How does a binder hold a surface that is part charge and part grease? The site on this target, a lipocalin-like domain-containing protein from Actinomycetes, combines strands bearing nonpolar side chains with loops rich in aspartate and other polar residues. Burying any polar group costs it water, and the interface has to pay for that loss.

The target sequence is: MRTELNRRSLLSRGGTLAPLVGLGLLGGATAATADTGDTAENRLGSPLLGTWAVKVTFDIPNRPGEDGLFAFTADRICLGTTTGAGHLSLGSWRPTTQGFEFTFRHFMYADDDGTYTGEVRVQQSGRFTSATTWTASGTGTAFDTQGNQVAVVQSATAGTRY

The binder is a nanobody, which starts as: QLQLQESGPGLVKPSETLSLTCTVSGGSVSHYSYFWGWIRQPPGKGLEWIGHIHQIANTKYNPSLENRVTISVDTSKNQFSLKLSSVTAADTAVYYCARAKVISSDVTASDFGYRGQGTLVTVSS

Here is the predicted structure of the unmutated complex.
């Protein structure tokens, strides 16, 4: 169970890694790290790690927003719940050059009898606005039990560390 | 206990707009698992699906009516509404507001099994 982290640290050193670089290798490692923010170093050191109180808003007139609790782990897991969904959302996150991205899914259940009625898939791209705050935007997409799209909405999420 | 109650004028003149409101109690129009819709039954005919709205922002309308129909939601009042423009005598019917579960995106009137009592709207001069 491991320390696969050690193997990835080589990829996180963007650019000219060492002040010792002379006419030596200008490497593919430099190119690889320069074009993505998704490295083990950026993930393990991300300010996103830990828990966040969130406010979700929808691009729908008069639709009330939702409060939520989200968590992000070093192992790329995104967890959440909101006052509107009420059920566990599970997904993943990654760092990006502009900040981070996360996706998650949660199931929908009828509140009268508990019948499974489909799911929501969420994608958000975010950026930090301070050491303890961020904003993100993206989509929420609802699907029926056969996997057909039912609805899509633009949404935003604002996080505050707690 | 979920209850749906239609309200609006029972008599509408030809060429005017039919406007109905459904008040929802014992449940929320914002719940992700439901479509909120309107169906009608013209005299001597079967049920006809008019359209529905999902709170995450999508409406879907019967193609035969879509140029004349608007369905909207007011979440602050826990209501949704129907406007049907340019009515004729053919629009005389009992109108029901109703709820269907999001189990299939292709719904018919029979999928809207939880309904209000219905309100007769007569189109007449």
């Amino acid at each position: 169970m491991r320390t696969e982290l050690n193997r990835r640290s080589l990829l996180s050193r963007g650019g000219t890694l060492a002040p010792l670089v002379g006419l030596g290798l200008l490497g593919g490692a430099t190119a690889a790290t320069a074009d993505t923010g998704d490295t083990a170093e950026n993930r393990l050191g991300s300010p996103l790690l830990g828990t966040w109180a969130v406010k979700v808003t929808f691009d729908i007139p008069n639709r009330p927003g939702e409060d939520g609790l989200f968590a992000f782990t070093a192992d790329r897991i995104c967890l959440g719940t909101t006052t509107g969904a009420g059920h566990l959302s599970l997904g993943s996150w990654r760092p990006t050059t502009q900040g981070f991205e996360f996706t998650f899914r949660h199931f929908m259940y009828a509140d009268d009898d508990g019948t499974y009625t489909g799911e929501v898939r969420v994608q958000q791209s975010g950026r930090f606005t301070s050491a303890t705050t961020w904003t993100a935007s993206g989509t929420g997409t609802a699907f029926d039990t056969q996997g057909n799209q039912v609805a899509v909405v633009q949404s935003a999420t604002a996080g505050t560390r707690y | 206990q979920l209850q749906l109650q239609e309200s609006g004028p029972g008599l509408v003149k030809p060429s005017e707009t039919l406007s109905l409101t459904c008040t929802v109690s014992g449940g929320s129009v914002s719940h992700y698992s439901y479509f909120w819709g309107w169906i009608r039954q013209p005299p001597g005919k079967g049920l006809e699906w008019i359209g529905h709205i999902h709170q995450i922002a999508n409406t879907k309308y019967n193609p035969s009516l879509e140029n004349r129909v608007t369905i909207s939601v007011d979440t602050s009042k826990n209501q949704f509404s129907l406007k049907l423009s340019s009515v004729t005598a053919a629009d005389t019917a009992v109108y029901y507001c109703a709820r269907a579960k999001v189990i299939s995106s292709d719904v018919t009137a029979s999928d809207f099994g939880y309904r209000g009592q219905g309100t007769l709207v007569t189109v007449s001069s």

Residues are numbered sequentially along each chain, not by an antibody scheme. All structures and changes in binding here are computed predictions, not measurements. Each round tests a mutation of the binder against the parent, the best design so far.

What does p.Val102Lys do in CDR3? It ranks far worse than the starting design. The binder's valine rests against target Asp144 and Val150, whereas the lysine variant cannot be placed reliably on the target. A positive charge near an aspartate looks attractive, but a long, charged chain may not fit where a compact one sits.

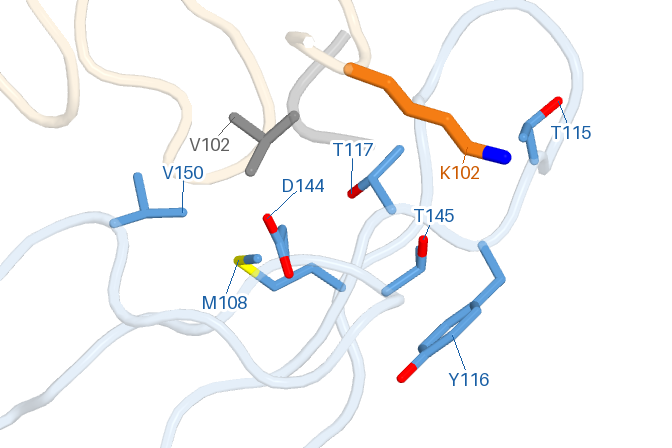
The p.Val102Lys variant is laid onto the parent's pose near target Asp144 and Val150, with the old side chain gray, the new one orange and target residues blue. In every panel, a dashed line is a polar contact in that particular model; the discussion ignores those that don't recur across predictions.

Does the extra methyl group of p.Ser30Thr matter in CDR1? It is predicted to be beneficial, and this design becomes the parent. Serine only grazes target Arg63 and Pro64, while threonine settles against Arg63. Binder Tyr34 also gains a hydrogen bond to the backbone of target Asp112. The methyl probably improves packing while the side chain keeps its hydroxyl.

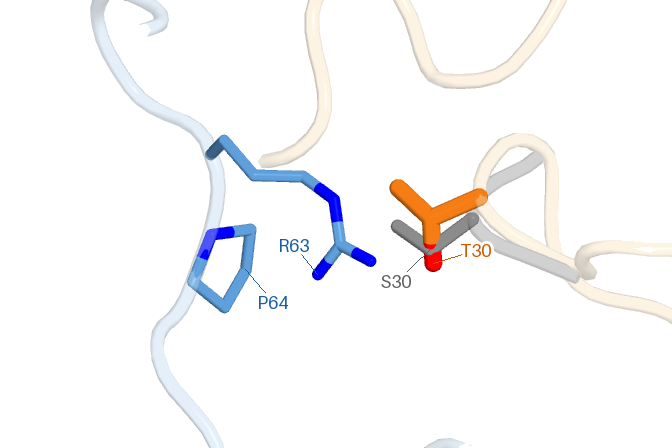
The p.Ser30Thr site is shown with target Arg63 and Pro64.

How does p.Gln55Phe fare in CDR2? It comes out far behind in the prediction and is dropped. The ring lies against target Ile60 and Arg63, which glutamine hardly reaches, and binder Ile56 gains contact with target Ala151 and Val153. However, binder Tyr32 leaves target Gly84 and Ala85, and binder Tyr34 loses its new backbone hydrogen bond. In this parent, closer CDR2 packing seems to come at the expense of CDR1.

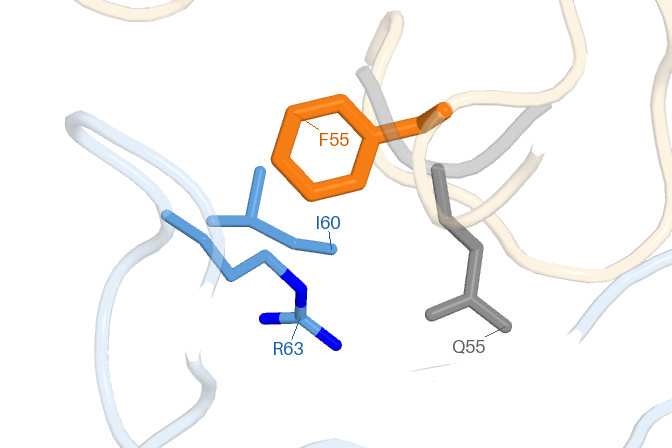
Target Ile60 and Arg63 appear beside p.Gln55Phe.

What follows when p.Phe35Tyr adds a hydroxyl to a CDR1 ring? The design ranks worse, so phenylalanine stays. The original ring presses on target Val150, but tyrosine only brushes it. Binder Val102 also loses that valine, and binder Ile103 loses target Thr117. A polar tip is probably a poor match for this nonpolar spot and may disturb the neighboring CDR3.

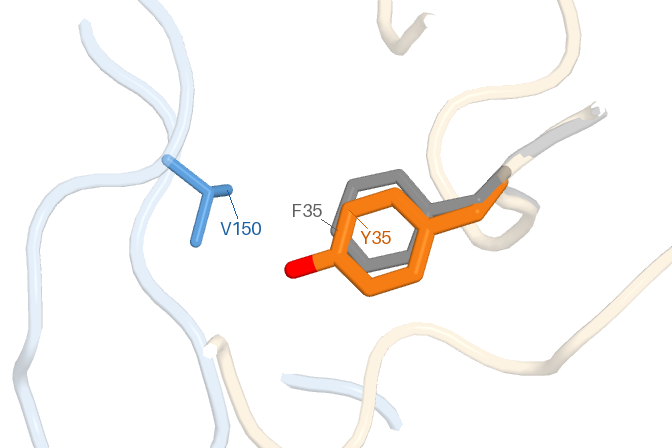
The p.Phe35Tyr site is shown with target Val150.

How does CDR3 take the larger side chain of p.Ile103Tyr? The mutation is predicted to be strongly deleterious. Isoleucine lies on target Thr117, and its backbone makes two hydrogen bonds to target Thr145. Tyrosine lies on target Thr115 instead and gives up the backbone-to-backbone bond. Binder Ser105 loses a hydrogen bond to target Asp144, as does binder Tyr34 to target Asp112. The bulky ring appears to pull the loop out of alignment.

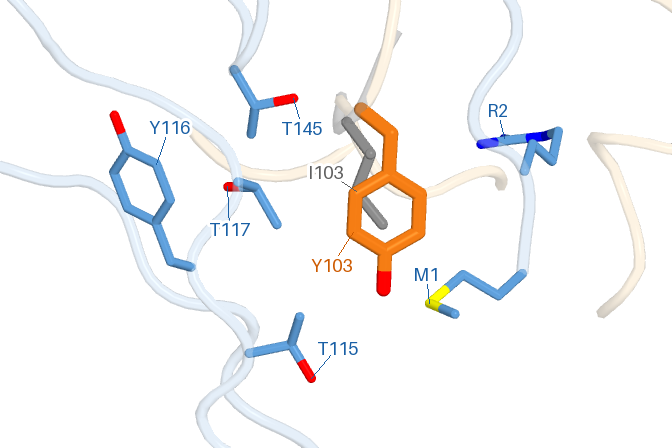
For p.Ile103Tyr, the parent is laid onto the new pose near target Thr115, Thr117 and Thr145.

What is the effect of p.Tyr34Ala in CDR1? It ranks far worse. The binder's tyrosine rests on target Ala110 and Asp111 and hydrogen-bonds to the backbones and side chains of target Asp111 and Asp112. With alanine, no dependable binding arrangement emerges. The ring and its hydroxyl likely anchor the binder on this acidic loop, a job beyond the reach of a methyl group.

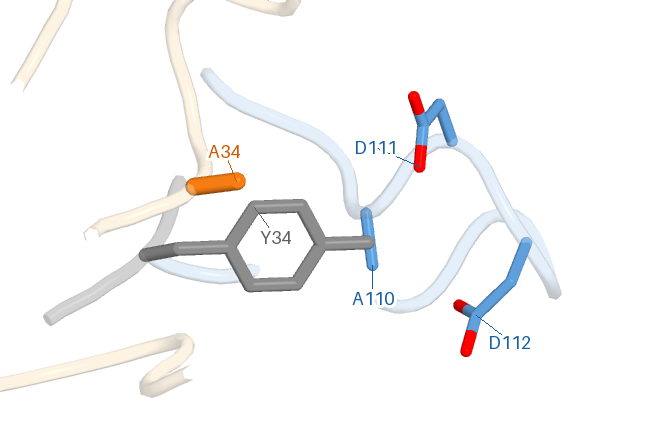
Target Ala110, Asp111 and Asp112 are drawn around p.Tyr34Ala.

What about exchanging one CDR2 ring for another, with p.His54Phe? This design comes out ahead in the prediction and becomes the parent, with p.Ser30Thr retained. Histidine skims target Ala142 and Ala151, while phenylalanine sits against both and reaches target Val150. These nonpolar residues offer no side-chain partner for histidine's nitrogens, so a hydrocarbon ring plausibly suits them better. Elsewhere, binder Tyr32 gains a hydrogen bond to target Arg63, and binder Ser33 gains contact with target Ala110.

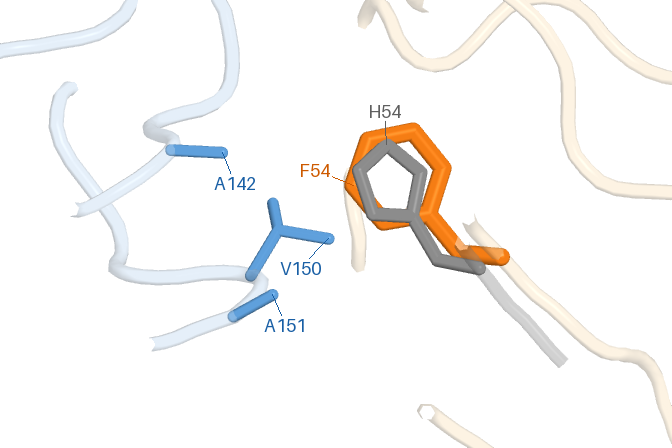
The p.His54Phe site is shown with target Ala142, Val150 and Ala151.

Does trimming one carbon with p.Ile103Val make a difference? It is predicted to be neutral, and the parent keeps isoleucine. Valine preserves the contact with target Thr117 and both hydrogen bonds to target Thr145, and adds some packing against the latter. Both side chains are nonpolar and branch next to the backbone, which may be what this position needs.

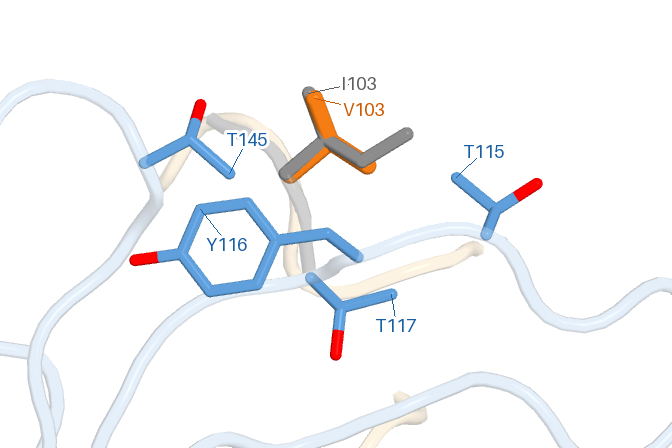
Target Thr117 and Thr145 appear beside p.Ile103Val.

And if the mutation there is p.Ile103Gln? The design ranks worse. Glutamine also touches target Thr117 and Thr145 and keeps both hydrogen bonds, so its own contacts do not explain the result. Farther away, binder Tyr34 stops packing against target Asp111. One possibility is that a flexible, polar chain supports the loop's shape less well than isoleucine or valine.

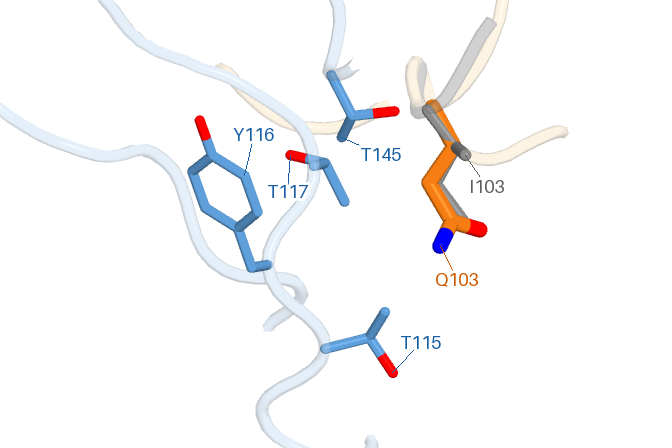
The p.Ile103Gln site is shown with target Thr117 and Thr145.

What happens when p.Lys101Asp reverses a charge in CDR3? The variant falls far behind in the prediction. Lysine stretches over target Ala110 and Thr117 and forms salt bridges with target Asp112 and Asp113. Aspartate keeps only the Thr117 contact. Binder His31 gains a hydrogen bond to target Asp111, but binder Tyr34 loses one there, and binder Ser33 lets go of target Ala110. Repulsion from the acidic loop probably compounds the loss of the salt bridges.

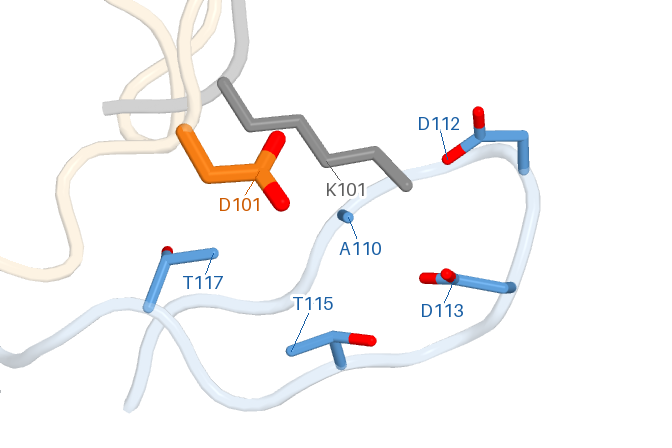
Target Ala110, Asp112, Asp113 and Thr117 are drawn around p.Lys101Asp.

How does an added positive charge near that loop, from p.Ser33Lys, turn out? It ranks far worse, and the model finds no convincing placement for the variant. The binder's serine nestles against target Ala110 and Thr117, hydrogen-bonding to Thr117 and to the backbone of target Tyr109 and Ala110. Such close quarters probably leave no room for lysine, whatever the appeal of its charge.

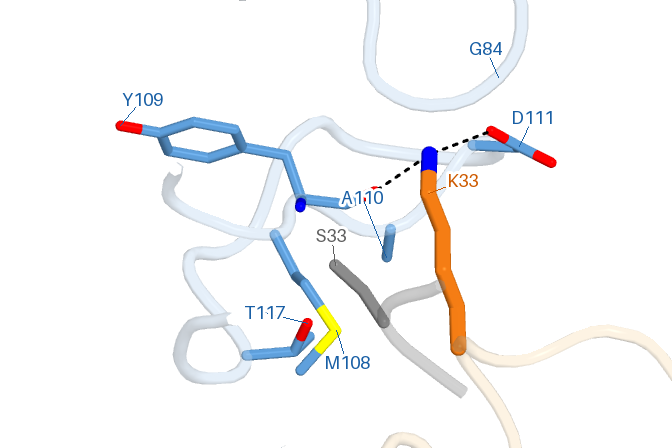
The p.Ser33Lys site is shown with target Tyr109, Ala110 and Thr117.

What does p.His31Phe bring to CDR1? The ranking is essentially unchanged, so histidine stays. Phenylalanine keeps the contact with target Asp111 and adds target Ala110, while binder Thr30 and Tyr32 pick up target Pro64 and His106, respectively. In return, binder Ser33 loses its hold on target Ala110, and binder Tyr34 its packing against target Asp111. The gains and losses appear to cancel.

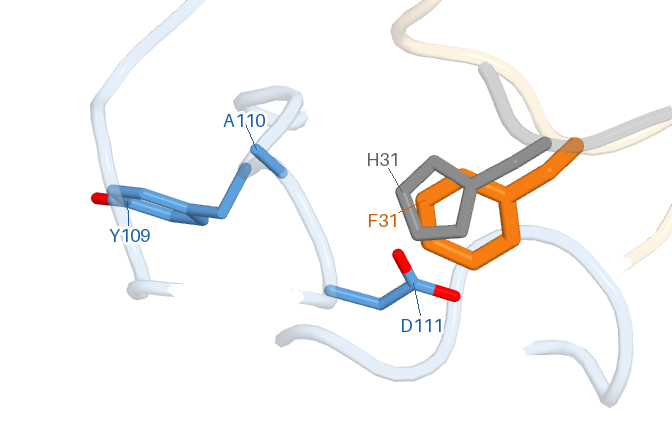
Target Tyr109, Ala110 and Asp111 appear beside p.His31Phe.

Where does the uncharged side chain of p.Lys101Leu leave the design? It comes out behind in the prediction. Leucine still touches target Thr117, but it misses target Ala110 and cannot form salt bridges with target Asp112 and Asp113. Binder Ser33 also packs less against the target. Since no negative charge is introduced, the result suggests that lysine's ion pairs have value of their own.

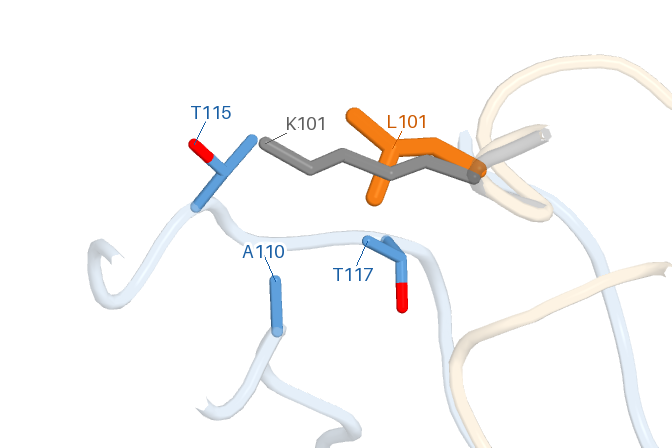
For p.Lys101Leu, the parent is laid onto the new pose near target Ala110, Thr115 and Thr117.

How does a small polar residue serve CDR3 in p.Ile103Ser? It is predicted to be deleterious. Serine keeps one hydrogen bond to target Thr145 but loses the backbone-to-backbone bond and the packing on target Thr117. With tyrosine and glutamine also behind and valine level, a modest, branched, nonpolar side chain seems the best fit here.

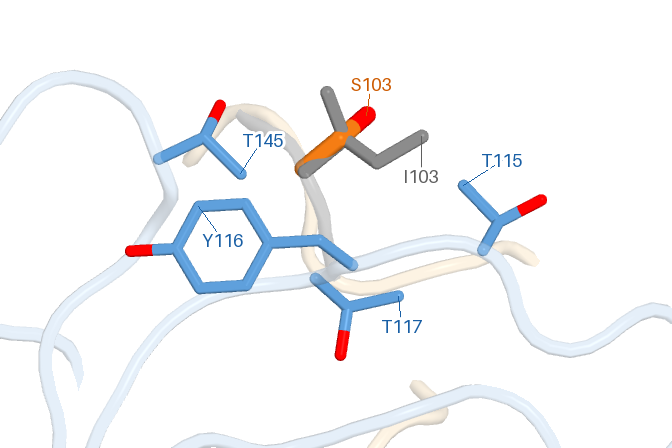
The p.Ile103Ser site is shown with target Thr117 and Thr145.

What comes of the broad aromatic surface of p.Val102Tyr? The design ranks far worse. In this parent, valine rests only on target Asp144. Tyrosine adds target Met108, Thr117, Phe143 and Val150, with a hydrogen bond to the Phe143 backbone. Yet three CDR1 contacts disappear: binder Tyr32 with target Val120, the hydrogen bond of binder Ser33 to target Ala110, and the packing of binder Tyr34 on target Asp111. The ring may act as a wedge, gaining local contacts while unseating another loop.

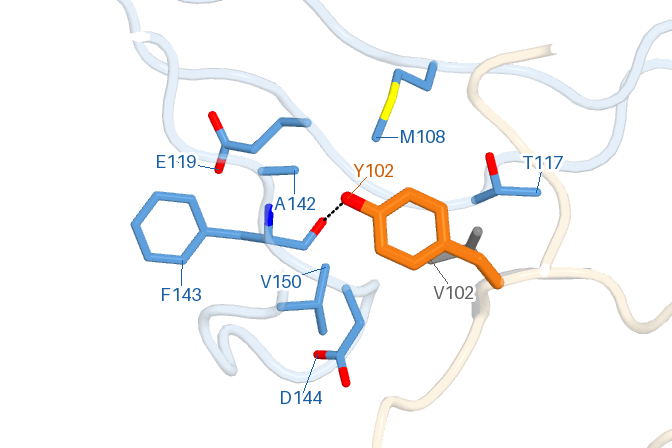
Target Met108, Thr117, Phe143, Asp144 and Val150 are drawn around p.Val102Tyr.

How does the slimmer p.Val102Gln compare with the parent? It is predicted to be deleterious. Glutamine gives up valine's contact with target Asp144 and only skirts target Met108, Thr117, Phe143 and Val150. The same three CDR1 contacts vanish, although binder Thr30 and Thr75 gain packing on target Pro64 and Asn62, respectively. All three replacements for this valine are longer and more polar, which points to a preference for something compact and nonpolar.

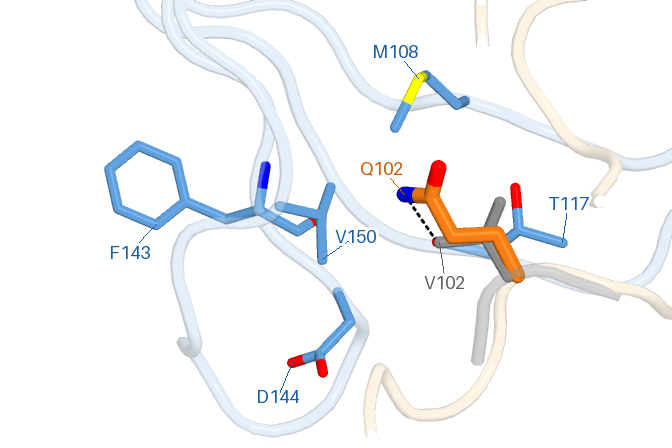
The p.Val102Gln site is shown with target Met108, Thr117, Asp144 and Val150.

What does p.Gln55Phe do in the present parent? It ranks better and is carried forward. Glutamine here leans on target Arg63 and hydrogen-bonds to it. Phenylalanine trades that bond for packing against target Phe58, Ile60, Arg63 and Val153, a largely nonpolar cluster. Binder Thr30 gains contact with target Arg63, while binder Tyr32 loses its hydrogen bond to it and binder Ile103 leaves target Thr117.

The same mutation ranks far worse in the third round, and the two parents differ only by p.His54Phe. Its predicted benefit therefore depends on that neighbor, perhaps because binder Phe54 seats CDR2 so that the second ring can enter the cluster without dislodging CDR1.

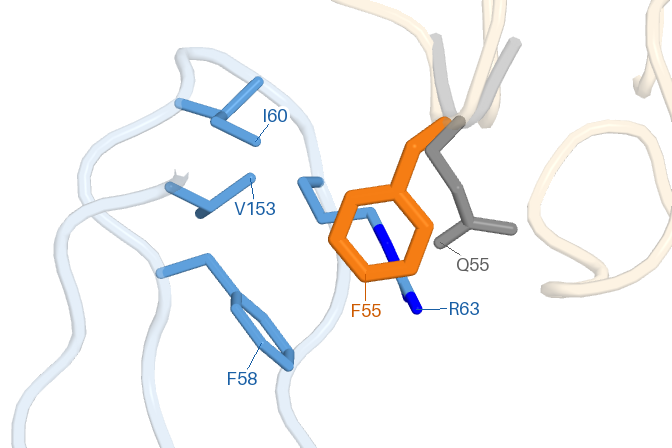
Target Phe58, Ile60, Arg63 and Val153 appear beside p.Gln55Phe.

What results from the short, branched side chain of p.Lys101Val? The variant comes out far behind in the prediction. Valine retains target Thr117 but loses target Ala110 and both salt bridges. Binder Phe35 and Phe55 also lose target Val150 and Ile60, respectively, and binder Ile103 loses its backbone-to-backbone bond with target Thr145. Every replacement tried for this lysine ranks lower, so its charge and reach both seem to matter.

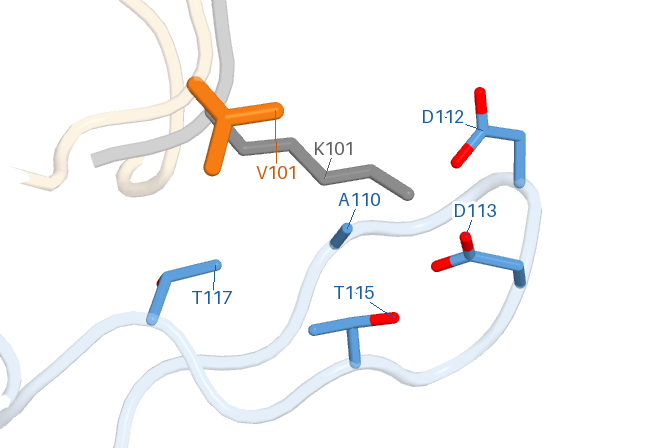
The p.Lys101Val site is shown with target Ala110, Asp112, Asp113 and Thr117.

The best design overall is p.Ser30Thr + p.His54Phe + p.Gln55Phe, which ranks far better than the start and has a confidently predicted interface.

Its sequence is: QLQLQESGPGLVKPSETLSLTCTVSGGSVTHYSYFWGWIRQPPGKGLEWIGHIFFIANTKYNPSLENRVTISVDTSKNQFSLKLSSVTAADTAVYYCARAKVISSDVTASDFGYRGQGTLVTVSS

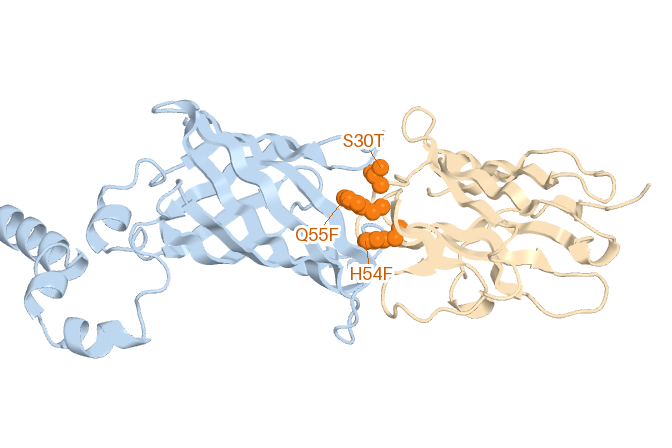
The whole final complex shows the target in pale blue and the binder in pale orange, with side chains that differ from the start as orange spheres.

The predictions favor a binder that meets each part of this site with matching chemistry. At the target's acidic loop, that means binder Lys101 bridging target Asp112 and Asp113, alongside binder Arg99, with binder Tyr34 supplying a ring and hydrogen bonds and a small Ser33 fitting against the target backbone. On the nonpolar strands, they favor phenylalanine at binder positions 35 and 54, and at 55 once Phe54 is present. Threonine is preferred to serine at binder position 30, beside target Arg63, while position 31 accepts histidine or phenylalanine. Near target Asp144 and Thr145, the favored binder residues are valine at 102 and isoleucine or valine at 103.

The predictions argue against removing the charge of binder Lys101 or the ring of Tyr34, adding a hydroxyl to Phe35, putting lysine in place of Ser33, and placing bulky or polar residues at 102 and 103. Extra contacts at one position tend to be rewarded only when the rest of the interface stays largely in place.